# Antibody Fv against a Xre/MbcA/ParS-like toxin-binding domain protein: the changes, one by one

The target is the antitoxin Xre/MbcA/ParS-like toxin-binding domain-containing protein from *Marinobacter psychrophilus*.

Target sequence: MKQPDKTLGELQADLVAASQQLFEGDLGAADAWLNRPLRAIGYERPVDCMESAESVRKMLDVIGRLEHGVFN

Starting antibody Fv, each chain numbered sequentially from its first residue: VH: QVQLQQPGTELVNPGASLKMSCKTSGYTITSFSTHWVKQTPGQGLEWIGAINAKKDETSYSQKFKGKATLTTDTSSSTAYMQLSSLTSEDSAVYYCARNTFFSFQYWGQGTSVTVSS VL: QIVLTQSPSSLAVSVGEKVTLSCKSSQSLLDEFLDEILLAWYQQKSGRSPKLLLHWVSTRASGVPDRFTGSGSGTDFTLTISSVKAEDLAVYYCQQSVEMPLTFGGGTKLEIK

The two are predicted to dock like this:
Amino acid sequence: MKQPDKTLGELQADLVAASQQLFEGDLGAADAWLNRPLRAIGYERPVDCMESAESVRKMLDVIGRLEHGVFN
Amino acid sequence: QVQLQQPGTELVNPGASLKMSCKTSGYTITSFSTHWVKQTPGQGLEWIGAINAKKDETSYSQKFKGKATLTTDTSSSTAYMQLSSLTSEDSAVYYCARNTFFSFQYWGQGTSVTVSS
Amino acid sequence: QIVLTQSPSSLAVSVGEKVTLSCKSSQSLLDEFLDEILLAWYQQKSGRSPKLLLHWVSTRASGVPDRFTGSGSGTDFTLTISSVKAEDLAVYYCQQSVEMPLTFGGGTKLEIK
Repeated sequence: MKQPDKTLGELQADLVAASQQLFEGDLGAADAWLNRPLRAIGYERPVDCMESAESVRKMLDVIGRLEHGVFN
Repeated sequence: QVQLQQPGTELVNPGASLKMSCKTSGYTITSFSTHWVKQTPGQGLEWIGAINAKKDETSYSQKFKGKATLTTDTSSSTAYMQLSSLTSEDSAVYYCARNTFFSFQYWGQGTSVTVSS
Repeated sequence: QIVLTQSPSSLAVSVGEKVTLSCKSSQSLLDEFLDEILLAWYQQKSGRSPKLLLHWVSTRASGVPDRFTGSGSGTDFTLTISSVKAEDLAVYYCQQSVEMPLTFGGGTKLEIK
């Protein structure tokens, strides 16, 4: 493996940072998004799935799509 | 404080190429995709394409493939669109815009391009 | 490509009147991954860039007055201005982002009597 897999703690930090970037520092809006059921993780709230690396990766993928839109 | 700055007007000859700039500030250009939109008088708004500078990916409307080329210069926080083989049909206002939440929250002021002989 | 049809093409109203603008899509604008409908509305005043009013049908952009509301489902969408002000003189566009190419409606010109 050329690049080590991120730890769960690193993924969680990435998610918090990505949500704050998406909402451009509006911490209340970022927190509201983390409390909203998300289809990508089975309509669970992001805050309730922070202990699952798989779920955190899905949440990061959602944020990336919200930032860039549809390509191809 | 997010800004996208575009030159106001460009006068160009038929057959030439034009590379126009969209200088961004107040955010990191790789964090959000940059989109380009053409507006002709009375014809409304047409999407040209987009660039994701983080993944170095571009996407174009079929109508503008071969006409428009999108690039970024991350070190100067500037997106570019080059229009090739200009004709009078390319005379229009061209906007750059930043995507967030599948919508365009920030727009440049537009570059008015006039193609004349 | 997805065609967005706006109606009416233009209208004139008096200050204080309620205005309803229509946008109809040739196909669903639902993004099944997000479970969101990817339709936005823009206001463009003469000589200016478009300004985002609403995204995801009904979510108001920052600083947009609450007299602007959006609704719709399936393929039929509306922008409502509950009490028109003189400053609302503009062309209004809808726009879909569910698939490429991204497309805009033809616009509705709102004039004040």

Every structure and every outcome below is computed, not measured, so experiments could turn out differently.

## Heavy-chain I51M + heavy-chain R98A

I51 is in CDR-H2 and only grazed target F71. R98, in CDR-H3, formed a salt bridge with target E24. The mutant took a slightly different hydrophobic side chain at 51 and a small, uncharged one at 98.

Scored I51M + R98A. Verdict: a large predicted loss, so the parent sequence stayed as it was.

The model could not place either new residue reliably, so there are no trustworthy new contacts to read. Alanine cannot pair with E24, and losing that charge may have hurt, but I51M was changed at the same time and could share the blame.

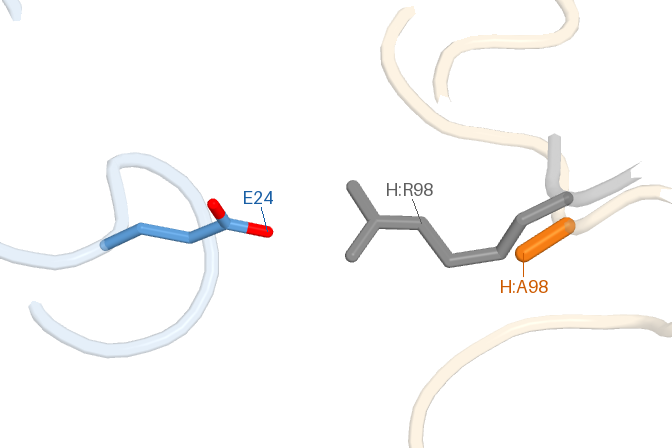
Heavy-chain R98A beside target residue E24, with the old side chain in gray, the new one in orange and the target in blue. Here and below, any dashes link polar atoms that lie close in one sampled model; the text counts only contacts that most of the models share.

## Heavy-chain S59F + light-chain D31E

S59 sits in CDR-H2, where it touched target F71. D31 is in CDR-L1 and made a salt bridge with target R65. One change put a large aromatic ring at 59. The other kept the negative charge at 31 but lengthened the side chain.

Bottom line on S59F + D31E: much poorer predicted binding. The parent sequence was kept.

F59 still lay against F71, while E31 did little more than graze R65. Nearby, heavy-chain S33 and N52 both lost their contact with F71. Perhaps the bulky ring crowded its neighbors around F71, or perhaps the weakened charge pair mattered more; this mutant can't separate the two.

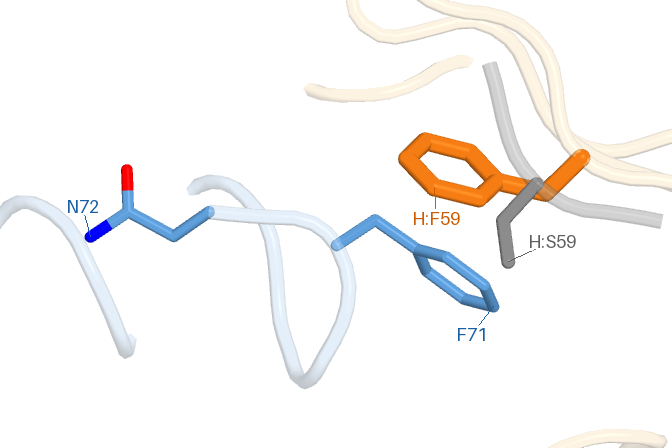
Heavy-chain S59F in close-up with target residues F71 and N72.

## Heavy-chain F32S + light-chain F33R

Both changes replaced a phenylalanine. Heavy-chain F32, in CDR-H1, rested against target E67. Light-chain F33, in CDR-L1, was in contact with target A40, V62 and R65. Serine is small and polar; arginine is long and positively charged.

If F32S + F33R is engineered into this binder, the target is predicted to find it a far looser partner. Neither change was carried forward.

Neither new side chain had a dependable modelled position. A likely problem at light-chain 33 is that arginine puts a positive charge where the target already has R65, though the loss of the ring at heavy-chain 32 may have contributed too.

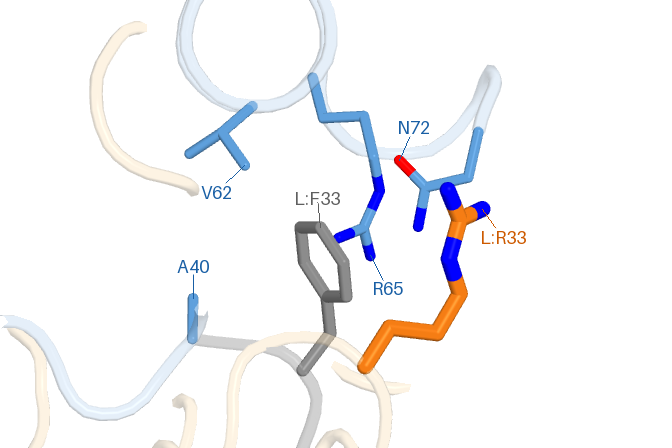
Light-chain F33R in close-up with target residues A40, V62, R65 and N72.

## Heavy-chain Y106W + light-chain E36L

Y106, in CDR-H3, came only just within reach of target E24. E36, in CDR-L1, formed a salt bridge with target R36. The mutant carried a larger aromatic at 106 and an uncharged, greasy side chain at 36.

The Y106W + E36L variant's predicted affinity probably sinks well below that of the parent sequence, which was retained.

W106 had no lasting contact with the target. L36 still touched target R36, but leucine has no charge to offer it, and that is a plausible cost. Light-chain L34 also moved its contact from target L66 to R65. Since the two changes came together, the share of each is unknown.

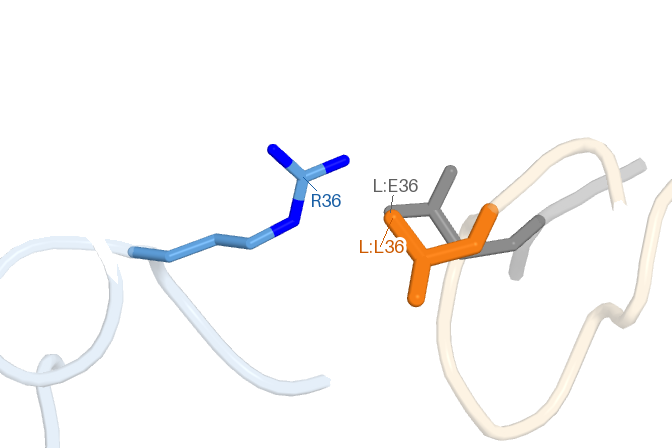
Light-chain E36L in close-up with target residue R36.

## Heavy-chain A50V + light-chain L34W

A50 is in CDR-H2 and sat against target F71. L34, in CDR-L1, sat against target L66. Both changes added bulk: a little at 50, a lot at 34.

Scored A50V + L34W. Verdict: a predicted loss, and the parent sequence was unchanged.

The contacts alone would not have suggested this. V50 kept F71, and W34 reached A40, V62 and R65 as well as L66. Elsewhere, though, heavy-chain S33 lost its contact with F71 and heavy-chain F102 lost R65. One reading is that the extra bulk disturbed neighbors that were already well placed, so more contact at one position did not mean a better interface.

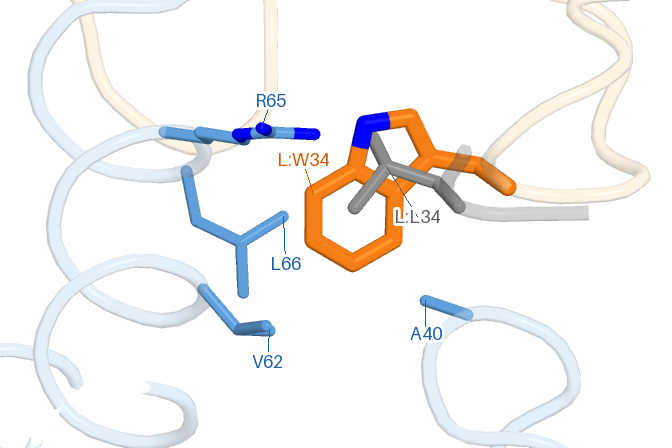
Light-chain L34W in close-up with target residues A40, V62, R65 and L66.

## Heavy-chain R98Y + light-chain F33Y

R98 again had its salt bridge with target E24 at stake, this time with tyrosine as the replacement. Light-chain F33, still in contact with target A40, V62 and R65, kept its ring and gained a hydroxyl.

Bottom line on R98Y + F33Y: much poorer binding, according to the model. Neither change was kept.

Neither tyrosine could be positioned with confidence. As with R98A, the mutant had no positive charge at 98 to pair with E24, which makes that position a reasonable suspect. It remains an inference, because F33Y was never separated from it here.

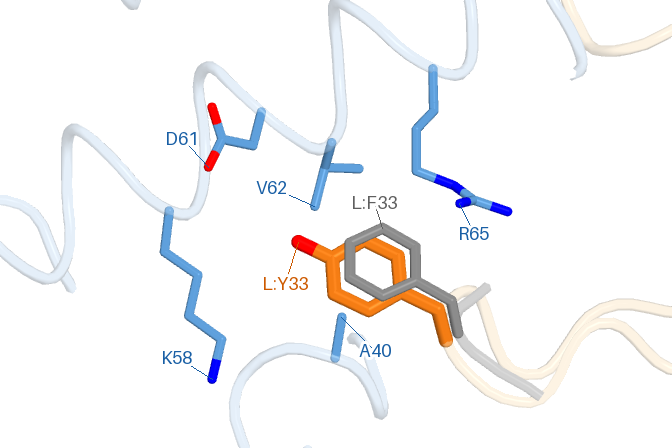
Light-chain F33Y in close-up with target residues A40, K58, D61, V62 and R65.

## Heavy-chain N99S + heavy-chain Y106A

Both residues are in CDR-H3. The N99 side chain hydrogen-bonded to the backbone of target L66 and E67, while Y106 had only a marginal contact with target E24. Both changes shortened the side chain.

If N99S + Y106A is engineered into this binder, the target is expected to find it a looser partner. The parent sequence stayed in place.

S99 merely skimmed E67, and A106 had no stable contact. Heavy-chain S33 also lost its backbone pairing with E67. Serine's shorter side chain probably couldn't replace what N99 had been doing, although Y106A may have added to the loss.

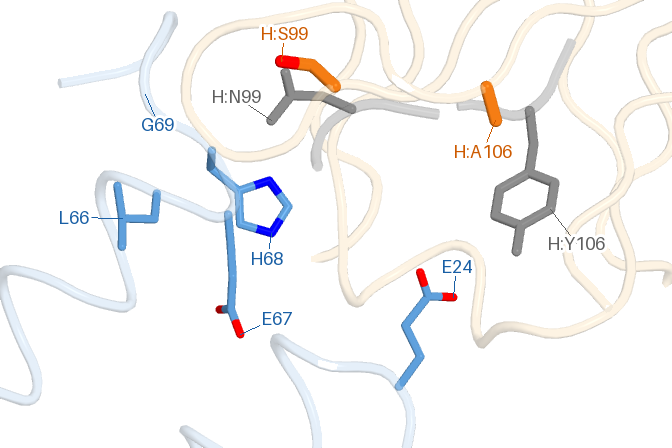
Heavy-chain N99S and Y106A in close-up with target residues E24, L66, E67, H68 and G69.

## Heavy-chain T100V + light-chain D35L

T100, in CDR-H3, lightly touched target L22 and L66. D35, in CDR-L1, lay against target R39 and hydrogen-bonded to target Y43. Both changes swapped a polar side chain for a hydrophobic one.

The T100V + D35L variant's predicted affinity probably stays level with the parent sequence, which was not replaced.

V100 behaved much as T100 had. L35 still covered R39 but no longer bonded to Y43. Meanwhile, light-chain E36 formed a salt bridge with R39, and light-chain D31 lost its own with R65. These gains and losses may have roughly canceled out.

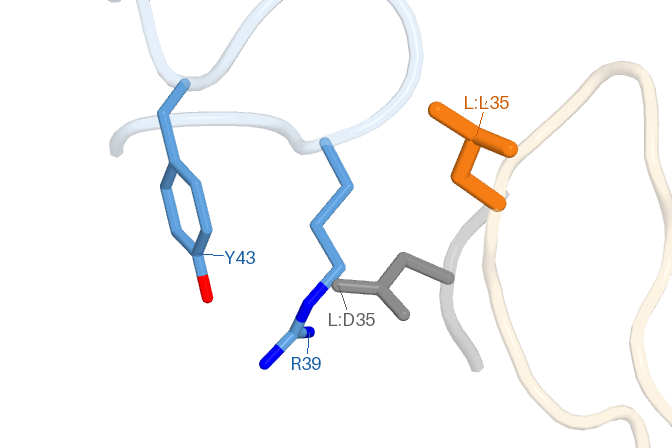
Light-chain D35L in close-up with target residues R39 and Y43.

## Heavy-chain S31V + heavy-chain E57Q

S31 is in CDR-H1. It touched target Q21, hydrogen-bonded to it, and used its own backbone to bond with target H68. E57, in CDR-H2, just reached target F71. The mutant had a hydrophobic side chain at 31 and a neutral one at 57.

Scored S31V + E57Q. Verdict: a predicted gain. Both changes were carried forward into a new parent sequence.

V31 gave up the hydrogen bond to Q21 but kept the contact with it, along with the backbone bond to H68. Q57 settled more fully against F71. A neutral side chain may suit that aromatic residue better than a charged one, but the benefit can't be assigned to either change alone.

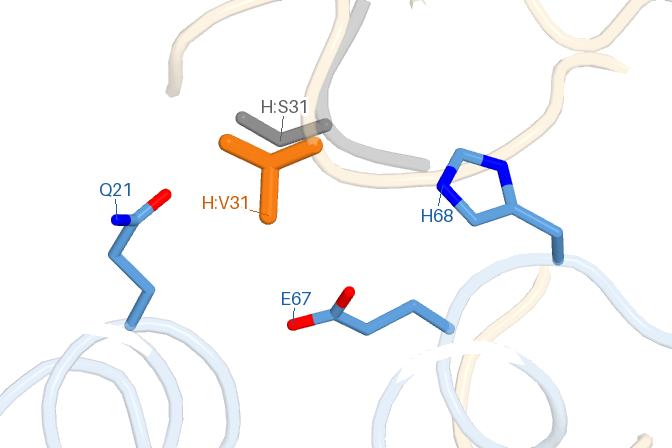
Heavy-chain S31V in close-up with target residues Q21, E67 and H68.

## Heavy-chain S33Y + heavy-chain N52K

S33, in CDR-H1, paired with target E67 backbone to backbone, hydrogen-bonded to H68, and touched H68 and F71. N52, in CDR-H2, hydrogen-bonded to H68 and also touched both residues. The changes introduced a large ring at 33 and a long, positively charged chain at 52.

Bottom line on S33Y + N52K: much poorer predicted binding. The parent sequence, with V31 and Q57, was kept.

Y33 still touched H68 and F71 but lost every hydrogen bond S33 had made, and K52 had only a faint contact with H68. This tightly bonded spot probably has little room for larger side chains, though the pair doesn't show which one did more harm.

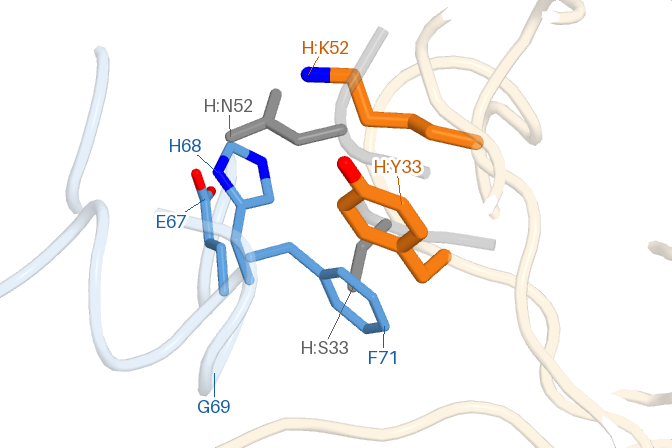
Heavy-chain S33Y and N52K in close-up with target residues E67, H68, G69 and F71.

## Heavy-chain T30Q + light-chain S97N

These two sat at the margins. T30, in CDR-H1, was just close enough to brush target H68, and S97, in CDR-L3, did the same with target V70. Both changes lengthened a polar side chain.

If T30Q + S97N is engineered into this binder, the target is predicted to find it a looser partner. Neither change was adopted.

Q30 and N97 had the same slight contacts as before. The only listed difference was that heavy-chain F32 no longer touched E24, which is too little to explain the result.

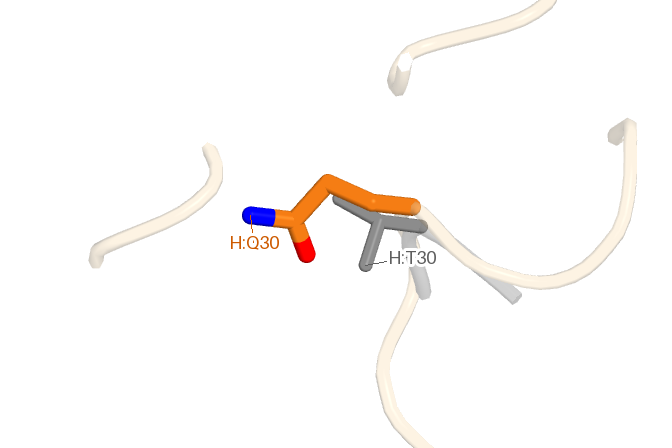
Heavy-chain T30Q in close-up, with no target residue near enough to be drawn.

## Heavy-chain K54Y + heavy-chain F102W

K54, in CDR-H2, hardly reached target H68. F102, in CDR-H3, was well buried by comparison, lying against target R65, L66 and G69. Tyrosine replaced the lysine, and the larger tryptophan replaced the phenylalanine.

The K54Y + F102W variant's affinity probably sinks far below the parent sequence, on the model's estimate. The parent was left alone.

Neither new side chain had a position worth trusting. Tryptophan may simply be too big for the space F102 filled, but K54Y cannot be ruled out as a cause.

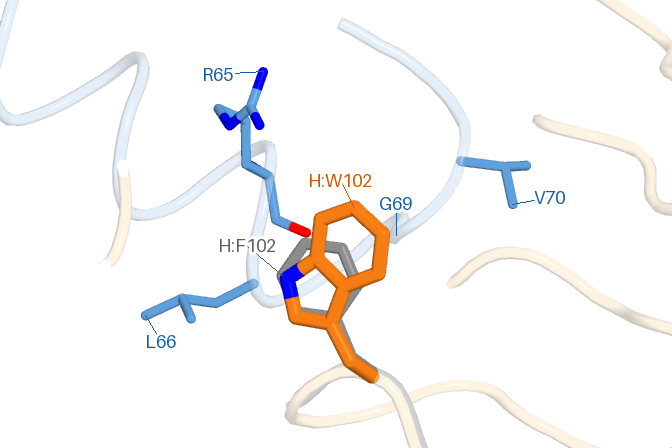
Heavy-chain F102W in close-up with target residues R65, L66, G69 and V70.

## Heavy-chain F32Y + heavy-chain F102W

F102W came up again with a different companion. F32, in CDR-H1, now touched target L22, E24 and E67, and tyrosine would add a hydroxyl to its ring. F102 had the same contacts with R65, L66 and G69.

Scored F32Y + F102W. Verdict: a large predicted loss, with nothing carried forward.

Again, neither residue was placed reliably. F102W is common to two strongly unfavorable mutants, which strengthens the suspicion about its size without proving it.

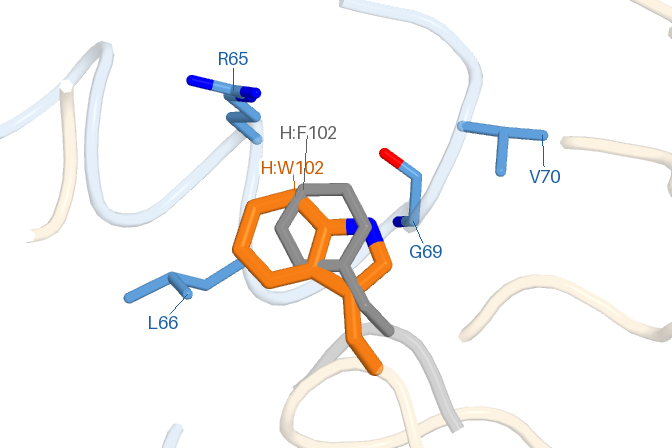
Heavy-chain F102W, paired here with F32Y, in close-up with target residues R65, L66, G69 and V70.

## Heavy-chain T58S + heavy-chain N99F

T58, in CDR-H2, had a glancing contact with target F71. N99 still hydrogen-bonded to the backbone of target L66 and E67. Serine is slightly smaller than threonine, while phenylalanine gives up asparagine's polar group for a ring.

Bottom line on T58S + N99F: improved predicted binding. Both changes joined the parent sequence.

F99 lost those hydrogen bonds but lay across E67, H68, G69 and F71. S58 made only a slight contact with N72. The broad new contact from the ring probably outweighed the lost bonds, with the caveat that T58S came along with it.

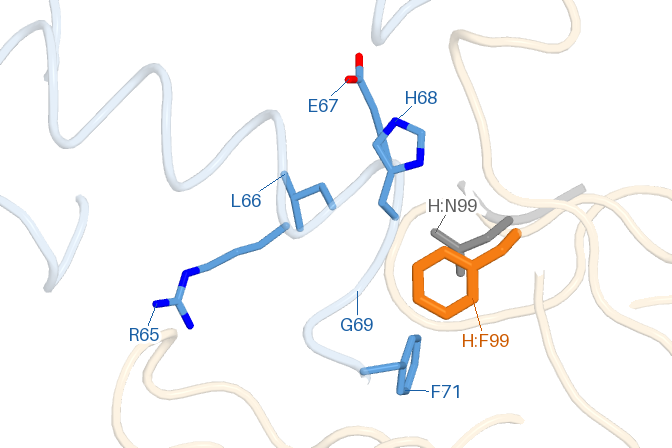
Heavy-chain N99F in close-up with target residues R65, L66, E67, H68, G69 and F71.

## Heavy-chain S59R + light-chain F33Y

In this parent, the S59 side chain hydrogen-bonded to the backbone of target F71. Light-chain F33 still touched A40, V62 and R65. Arginine brought length and positive charge to 59, and F33Y returned with a new companion.

If S59R + F33Y is engineered into this binder, the target is predicted to find it a tighter partner. Both changes were carried forward.

R59 lay against F71. Y33 kept all three of F33's contacts and added a hydrogen bond to target D61, a natural use for the new hydroxyl and a plausible part of the gain. Because F33Y had appeared earlier in a strongly unfavorable pair, its effect seems to depend on its company, which again points suspicion at R98Y.

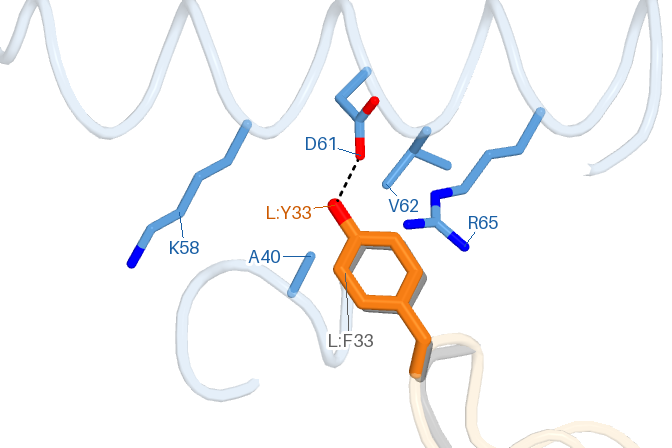
Light-chain F33Y, paired here with S59R, in close-up with target residues A40, K58, D61, V62 and R65.

## The overall best design

The best design is this last parent sequence, carrying heavy-chain S31V, E57Q, T58S, S59R and N99F plus light-chain F33Y. Its predicted binding is far better than the starting antibody's, and the model is confident of its interface.

Final sequence: VH: QVQLQQPGTELVNPGASLKMSCKTSGYTITVFSTHWVKQTPGQGLEWIGAINAKKDQSRYSQKFKGKATLTTDTSSSTAYMQLSSLTSEDSAVYYCARFTFFSFQYWGQGTSVTVSS VL: QIVLTQSPSSLAVSVGEKVTLSCKSSQSLLDEYLDEILLAWYQQKSGRSPKLLLHWVSTRASGVPDRFTGSGSGTDFTLTISSVKAEDLAVYYCQQSVEMPLTFGGGTKLEIK

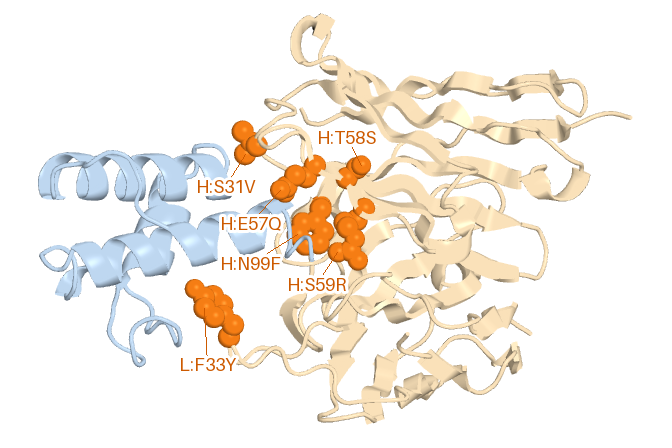
The whole final complex, with the target in pale blue, the binder in pale orange and the side chains that differ from the start as orange spheres.

## What this target wants from a binder

The predictions favor a heavy-chain center built on aromatic side chains. F101 covers target L22, F23 and L66, F102 covers R65, L66 and G69, and F32 reaches L22, E24 and E67. Keep phenylalanine at 102, since both tryptophan mutants fared badly, and at 32, where serine and tyrosine each appeared in a poor pair. At 99, a broad ring looks better than a short polar side chain.

Around target H68 and F71, the predictions favor keeping S33 and N52, which are compact and hydrogen-bonded, over larger replacements. Q57 and R59 both suit F71 in the final model, whereas phenylalanine at 59 came with a large loss, so touching F71 is not enough by itself.

Charge matters at the edges. Keep R98 opposite target E24, because both uncharged replacements were in much weaker mutants. On the light chain, position 33 favors a ring, with tyrosine able to reach D61, and arginine beside R65 looks risky. D35 appears more forgiving. Avoid adding bulk just to gain contacts, as L34W shows. Most of these changes were tested in pairs, so treat each lesson as a lead to test on its own.